The starting design is a 64-residue minibinder of three helices, set against a DUF2087 domain-containing protein from Promicromonosporaceae. Every structure and every change in binding described here comes from computation, and none from measurement.

The target sequence: MTGQQSSGDPRRFLDEGRLRRSPRRWRDKQAVTRYLATLAMPHLLEPLTERELTDRLADLADDPVGLRRAMVDLGLVSRTRDGAEYWRTERTEHDETSDAAATAQRVLGEDR

The starting binder: SPLEESIATLASIYKEFGSPEAVKEAFRIILKRQRKAFGRQGKMKEFVDFAENLFKAFRRLLAQ

The binder's helix 1 rests on the target helix that carries Thr103, Val107 and Leu108. Helix 2 lies against that same helix and reaches the target's loops at Leu45 and Thr89 to Arg91. Helix 3 covers the target's Pro47 and Trp87 and forms salt bridges with its Arg81 and Glu85. Each round edits the binder alone, beginning from the running best, which at first is the starting design.

Problem: In the computational model, does changing glutamate 52 to glutamine tighten or loosen the complex with the target?

Solution: Neither; the modelled complex is about as tight, and the edit is dropped. On helix 3, both residues lie against target Thr80 and hydrogen-bond to the backbone of Arg81, so the negative charge appears dispensable.

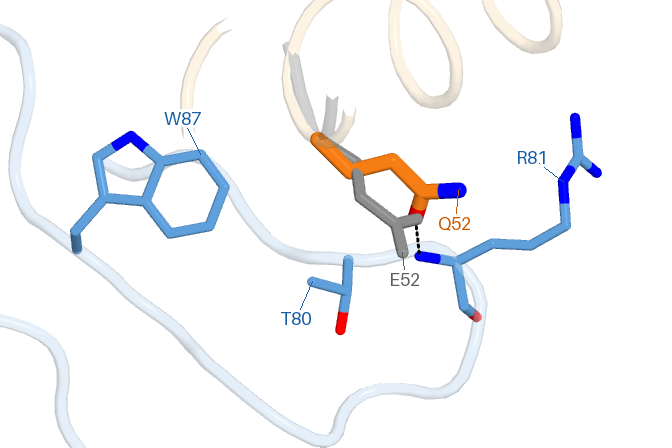
Glutamate 52 to glutamine beside target Thr80, Arg81 and Trp87, with the old side chain gray, the new one orange and the target's residues blue. Only one of the repeated predictions is pictured each time, with dashes for its possible hydrogen bonds; a bond that most other predictions lack is treated as absent in the text.

Problem: Do glutamate 25 to tryptophan and arginine 33 to asparagine bring about stronger binding than that of the running best?

Solution: No, predicted binding weakens. In the running best, Glu25 pairs with target Arg91, and Arg33 hydrogen-bonds to the target backbone at Leu108 and Gly109. The variant cannot be placed reliably, so contacts cannot say which helix 2 edit is costly.

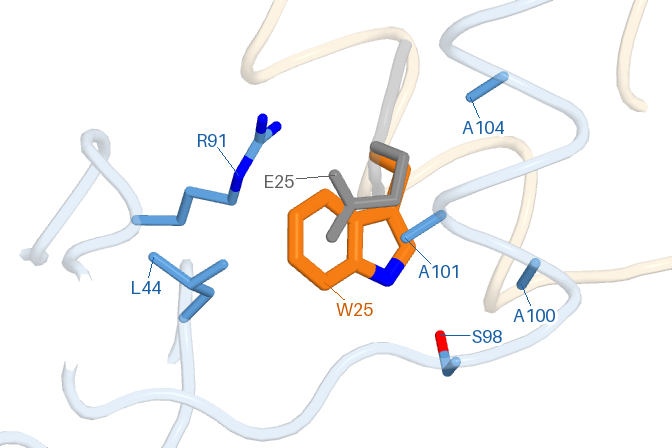
Glutamate 25 to tryptophan, with target Arg91, Ala100, Ala101 and Ala104.

Problem: Is binding lower or higher after changing arginine 28 to lysine and arginine 35 to histidine?

Solution: Lower, by prediction. On helix 2, Arg28 lies against target Thr89 and Arg91, while Arg35 hydrogen-bonds to the backbone of target Asp73. Shorter side chains may miss these partners, but the variant's placement is too uncertain to tell.

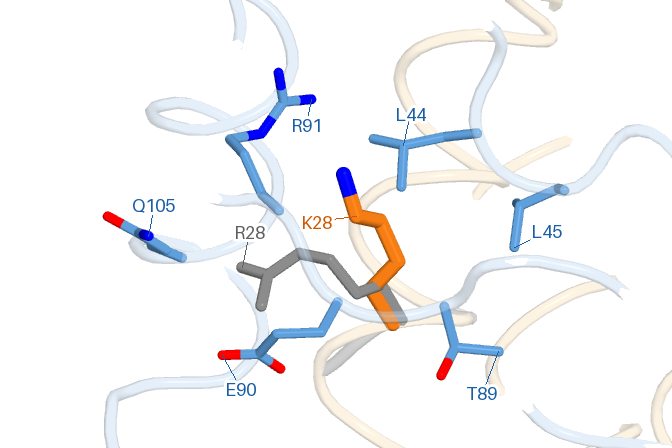
Arginine 28 to lysine, overlaid on the earlier design's pose near target Thr89, Glu90 and Arg91.

Problem: Do arginine 28 to leucine and phenylalanine 58 to leucine strengthen binding to the target?

Solution: Yes, predicted binding strengthens greatly, and both edits enter the running best. Arg28 holds a positive charge close to target Arg91; Leu28 removes it and nestles against target Leu44, Leu45 and Thr89. On helix 3, Leu58 only grazes target Leu45, which the binder's Phe55 now contacts. Trading repulsion for hydrophobic packing is a plausible cause, though neither edit is tested alone.

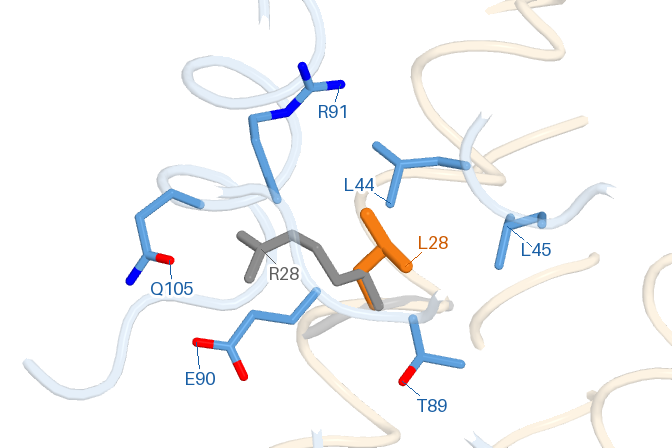
Arginine 28 to leucine among target Leu44, Leu45, Thr89 and Arg91.

Problem: In the model, do isoleucine 13 to tryptophan and lysine 24 to phenylalanine tighten or loosen the complex?

Solution: They loosen the modelled complex greatly. Ile13 on helix 1 sits against target Val107 and Leu108, whereas Trp13 finds no lasting contact. Phe24 meets target Leu45 just as lysine does. The binder's Phe17, Leu28 and Lys32 also lose contacts, suggesting that the added bulk unsettles the fit.

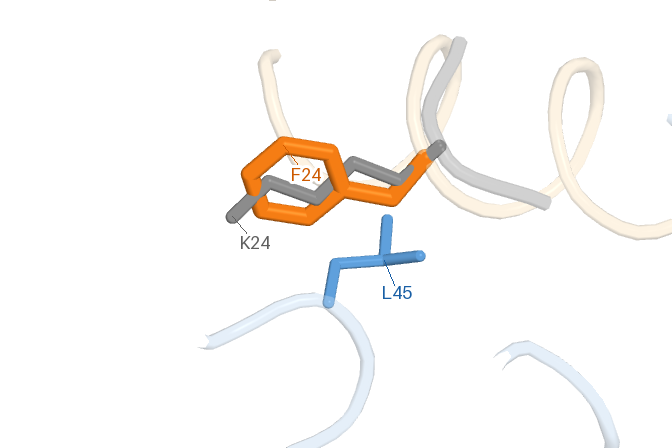
Lysine 24 to phenylalanine beside target Leu45.

Problem: Does changing alanine 51 to aspartate bring about stronger binding than that of the running best?

Solution: Yes, stronger binding is predicted, and Asp51 is carried forward. Ala51 on helix 3 scarcely reaches the target's strand residues Ser78 and Trp87, while aspartate hydrogen-bonds to Ser78. That bond seems to outweigh the loss of Lys32's salt bridge and Arg35's contacts, perhaps helped by a new salt bridge from Glu52 to target Arg81.

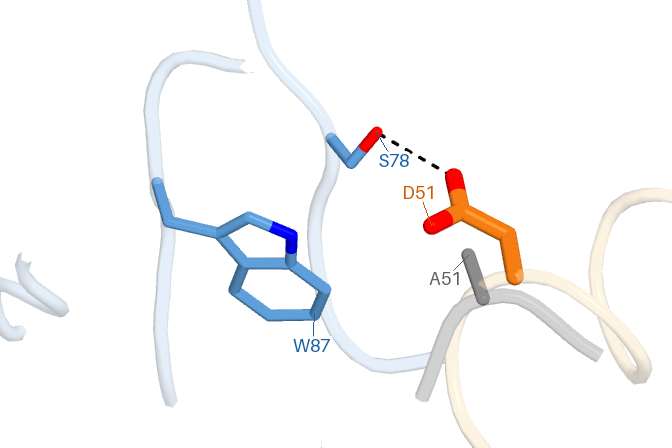
Alanine 51 to aspartate beside target Ser78 and Trp87.

Problem: Is binding lower or higher after changing isoleucine 13 to tyrosine and phenylalanine 55 to glutamine?

Solution: Far lower, in the prediction. Tyr13 keeps target Val107 and Leu108 and adds a hydrogen bond to the backbone of Ala104. Phe55 spans target Leu45, Pro47 and Trp87, but Gln55 retains only Trp87. A polar amide probably suits this hydrophobic patch poorly, although the tyrosine may share the blame.

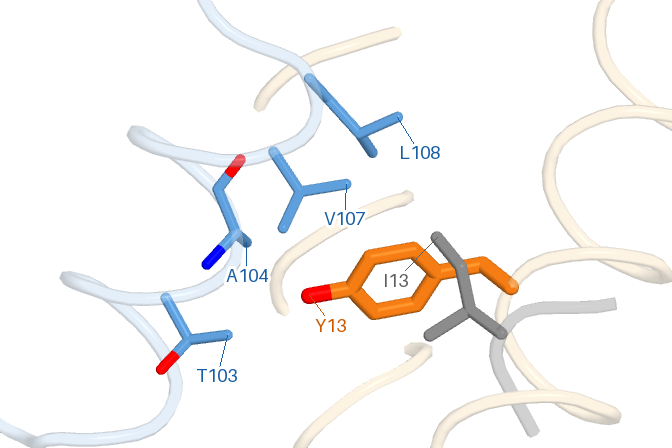
Isoleucine 13 to tyrosine, with target Ala104, Val107 and Leu108.

Problem: Do alanine 22 to isoleucine and lysine 45 to aspartate strengthen binding?

Solution: Yes, they strengthen computed binding, and both join the running best. On helix 2, isoleucine rests on target Ala100 and Thr103, a surface that alanine hardly reaches. On helix 3, Lys45 has no stable partner, whereas Asp45 makes a backbone hydrogen bond to target Arg81 and brings a complementary charge near it. Either edit, or both, could be responsible.

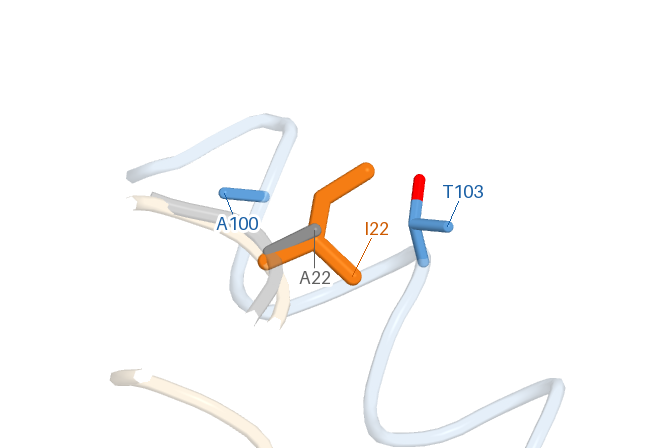
Alanine 22 to isoleucine beside target Ala100 and Thr103.

Problem: In the model, do glutamate 21 to valine and glutamate 52 to aspartate tighten or loosen the complex?

Solution: Neither; modelled binding is essentially unchanged, and the running best stands. Val21 on helix 2 sits more fully on target Ala100, but the shorter Asp52 gives up the bond to target Arg81 and only brushes Thr80. Gain and loss may cancel, or both may be small.

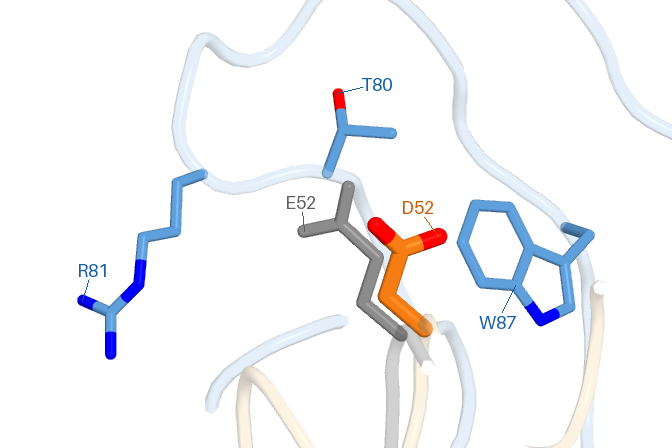
Glutamate 52 to aspartate near target Thr80, Arg81 and Trp87.

Problem: Do glutamate 25 to glutamine and leucine 28 to glutamate bring about stronger binding than that of the running best?

Solution: No, binding is predicted to weaken. Gln25 still touches target Arg91 but cannot form the salt bridge. Glu28 leaves target Leu44, Leu45 and Thr89 for Glu90 and Arg91, bonding to the latter's backbone. That polar contact seems a poor exchange for hydrophobic packing, though the two edits are not separated.

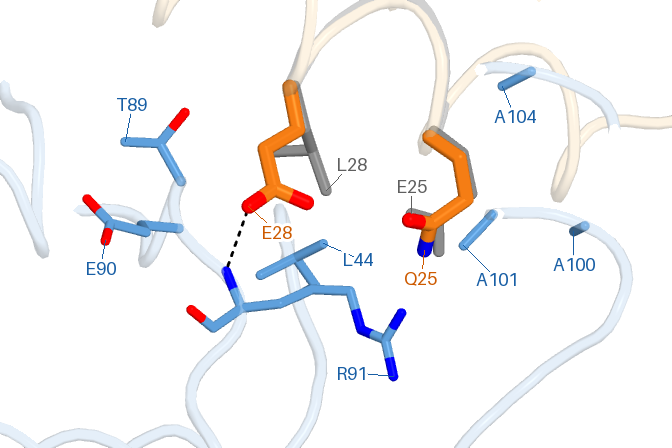
Glutamate 25 to glutamine and leucine 28 to glutamate, with target Leu44, Thr89, Glu90, Arg91 and Ala100.

Problem: Is binding lower or higher after changing isoleucine 13 to tyrosine and glutamate 52 to tyrosine?

Solution: Neither; it is predicted to be much the same, and neither edit is kept. Tyr13 covers target Val107 and Leu108 as isoleucine does, and Tyr52 trades the bond to target Arg81 for contact with Trp87. Since Tyr13 is tolerated here, Gln55 becomes the likelier cause of the earlier loss.

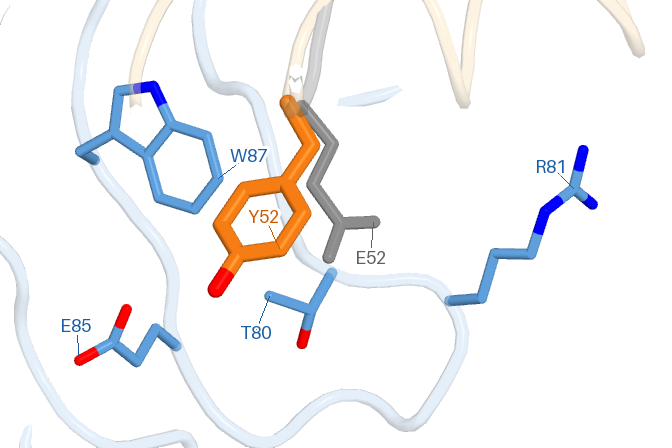
Glutamate 52 to tyrosine among target Thr80, Arg81, Glu85 and Trp87.

Problem: Do arginine 33 to phenylalanine and phenylalanine 55 to valine strengthen binding?

Solution: No, predicted binding stays about the same, so the running best remains. Phe33 loses arginine's hydrogen bonds to target Leu108 and Gly109, and Val55 touches only target Trp87. Arg35 regains target Gly75, but the contacts do not explain why these losses cost so little.

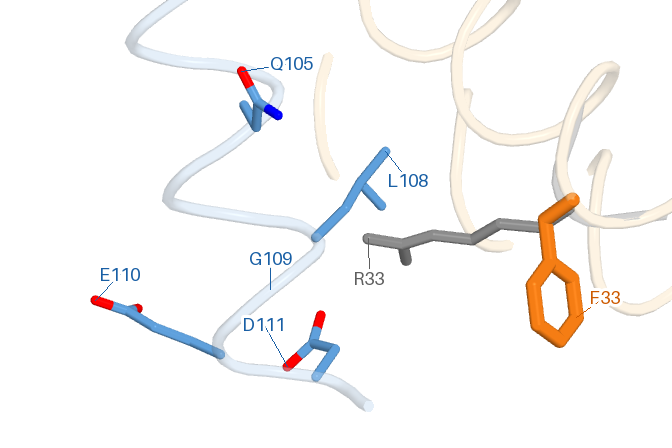
Arginine 33 to phenylalanine, with target Leu108, Gly109 and Asp111.

Problem: In the model, do phenylalanine 55 to valine and leucine 58 to valine tighten or loosen the complex?

Solution: They loosen the modelled complex sharply. Val55 again lets go of target Leu45 and Pro47, and now Val58 loses even a light touch on Leu45. The binder's Arg59 picks up both residues without rescuing the design. Because Val55 is tolerated alongside Leu58, shrinking both neighbours probably leaves this patch too thinly covered.

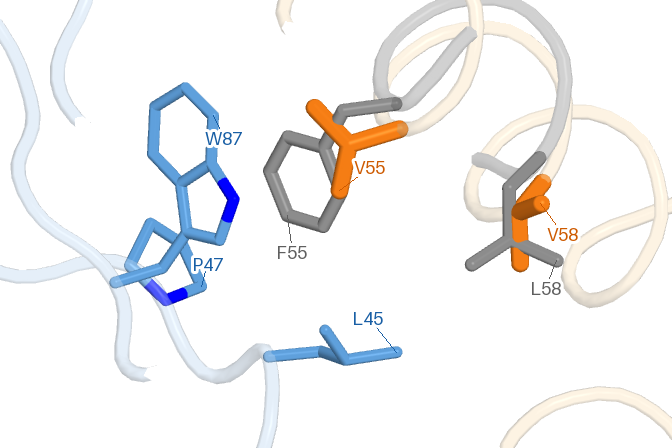
Phenylalanine 55 to valine and leucine 58 to valine, with target Leu45, Pro47 and Trp87.

Problem: Do arginine 33 to glutamate and arginine 59 to lysine bring about stronger binding than that of the running best?

Solution: No; computed binding roughly matches it, and the edits are set aside. Glu33 swaps the backbone hydrogen bonds for a salt bridge with target Arg112, while Lys59 on helix 3 loses the bridge to target Glu85. One charge pair may be standing in for the other.

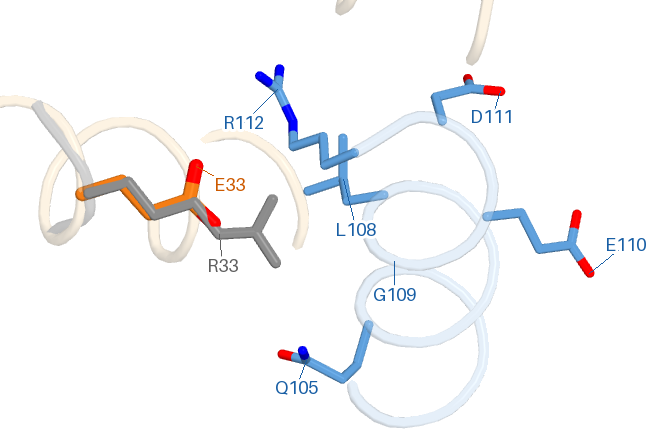
Arginine 33 to glutamate near target Leu108, Gly109, Asp111 and Arg112.

Problem: Is binding lower or higher after changing glutamate 25 to isoleucine and arginine 33 to isoleucine?

Solution: Lower, according to the prediction. Ile25 lies against target Arg91, Ala100, Ala101 and Ala104 but forms no salt bridge. Ile33 forfeits the backbone bonds and merely skims target Glu110. The extra nonpolar contact apparently fails to repay the loss of both polar attachments.

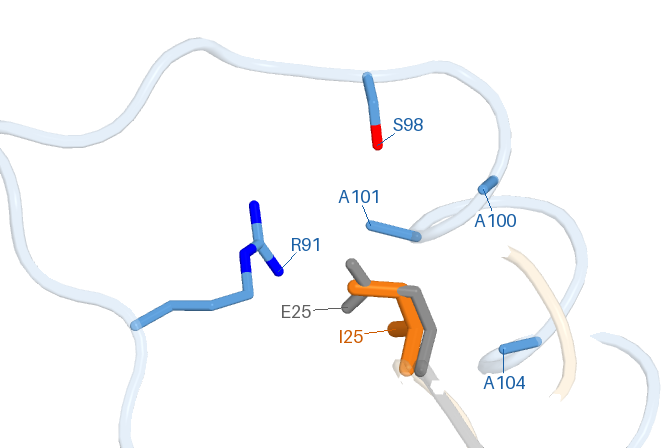
Glutamate 25 to isoleucine among target Arg91, Ala100, Ala101 and Ala104.

Problem: Do glutamate 25 to alanine and aspartate 51 to asparagine strengthen binding?

Solution: No, expected binding is about level, and the running best holds. Ala25 keeps target Ala100 and Ala101 without the bridge to Arg91, so that bridge looks nonessential. Asn51 preserves the hydrogen bond to target Ser78, suggesting that the bond matters more than the charge.

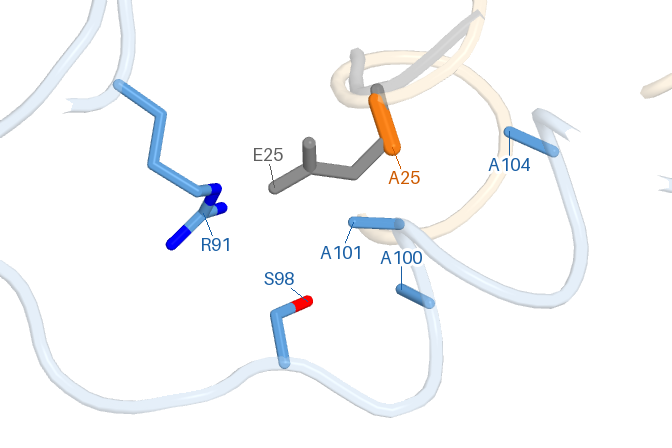
Glutamate 25 to alanine near target Arg91, Ala100 and Ala101.

Problem: In the model, do isoleucine 29 to valine and leucine 58 to alanine tighten or loosen the complex?

Solution: They loosen the modelled complex. Ile29 on helix 2 reaches target Ala104, Gln105 and Leu108, while valine, one carbon smaller, retains only Leu108. Ala58 falls short of target Leu45. Both edits remove hydrophobic surface, and either could account for the loss.

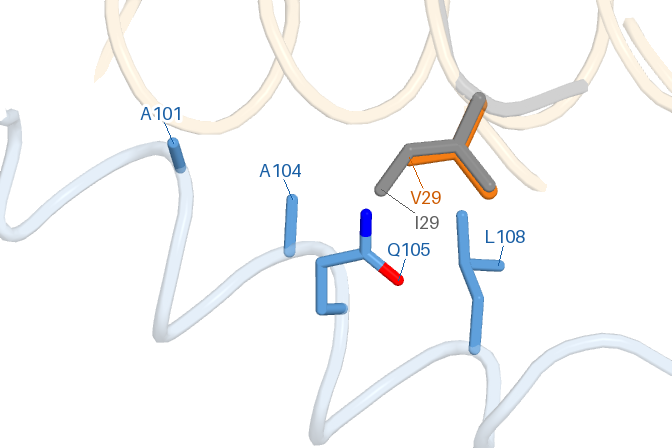
Isoleucine 29 to valine beside target Ala104, Gln105 and Leu108.

Problem: Does changing phenylalanine 17 to serine bring about stronger binding than that of the running best?

Solution: No; predicted binding is about equal, and the edit is not kept. The small serine on helix 1 abandons target Thr103 and Val107, while Ile22 gains contact with target Ala104. The ring seems to contribute little that cannot be made up nearby.

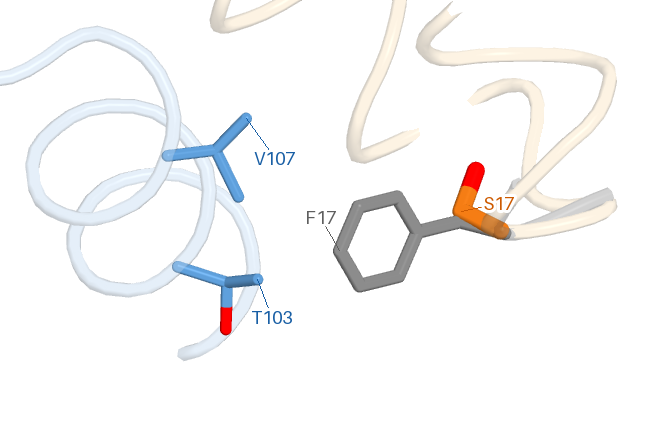
Phenylalanine 17 to serine, with target Thr103 and Val107.

The best design in this ranked series carries alanine 22 to isoleucine, arginine 28 to leucine, lysine 45 to aspartate, alanine 51 to aspartate and phenylalanine 58 to leucine. It is predicted to bind far better than the start, and its interface is modelled with confidence.

Its sequence: SPLEESIATLASIYKEFGSPEIVKEAFLIILKRQRKAFGRQGKMDEFVDFDENLFKALRRLLAQ

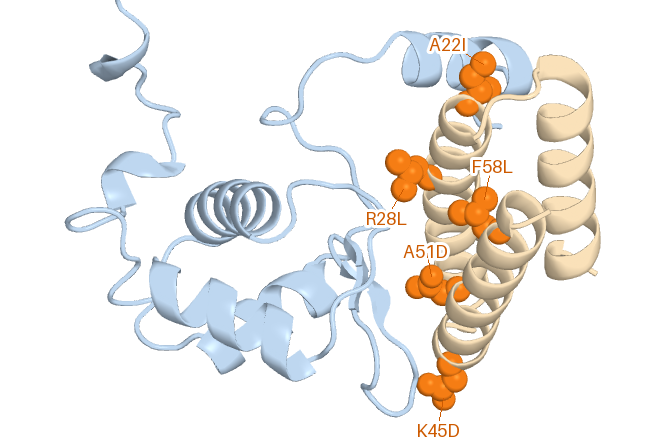
The whole final complex, with the target pale blue, the binder pale orange and the side chains that differ from the start as orange spheres.

What, then, does this target want from a binder? The predictions favor hydrophobic cover over its Leu44, Leu45, Pro47 and Trp87, supplied by the binder's Leu28 and Phe55, with Leu58 alongside. They favor isoleucine at binder positions 22 and 29 against the target helix running from Ala100 to Leu108, and accept isoleucine or tyrosine at 13. On helix 3, they favor aspartate or asparagine at 51 to hydrogen-bond with target Ser78, and acidic residues at 45 and 49 near target Arg81. Binder positions 17 and 52 are forgiving.

The warnings come from paired edits and so are less certain. The predictions disfavor a charge at binder position 28, a polar residue at 55, bulky rings at 13 and 24 together, and replacing both Glu25 and Arg33 with uncharged residues. They also disfavor trimming 58 below leucine while shrinking 29 or 55: this interface often absorbs the loss of one attachment, but it appears to need its hydrophobic cover largely intact.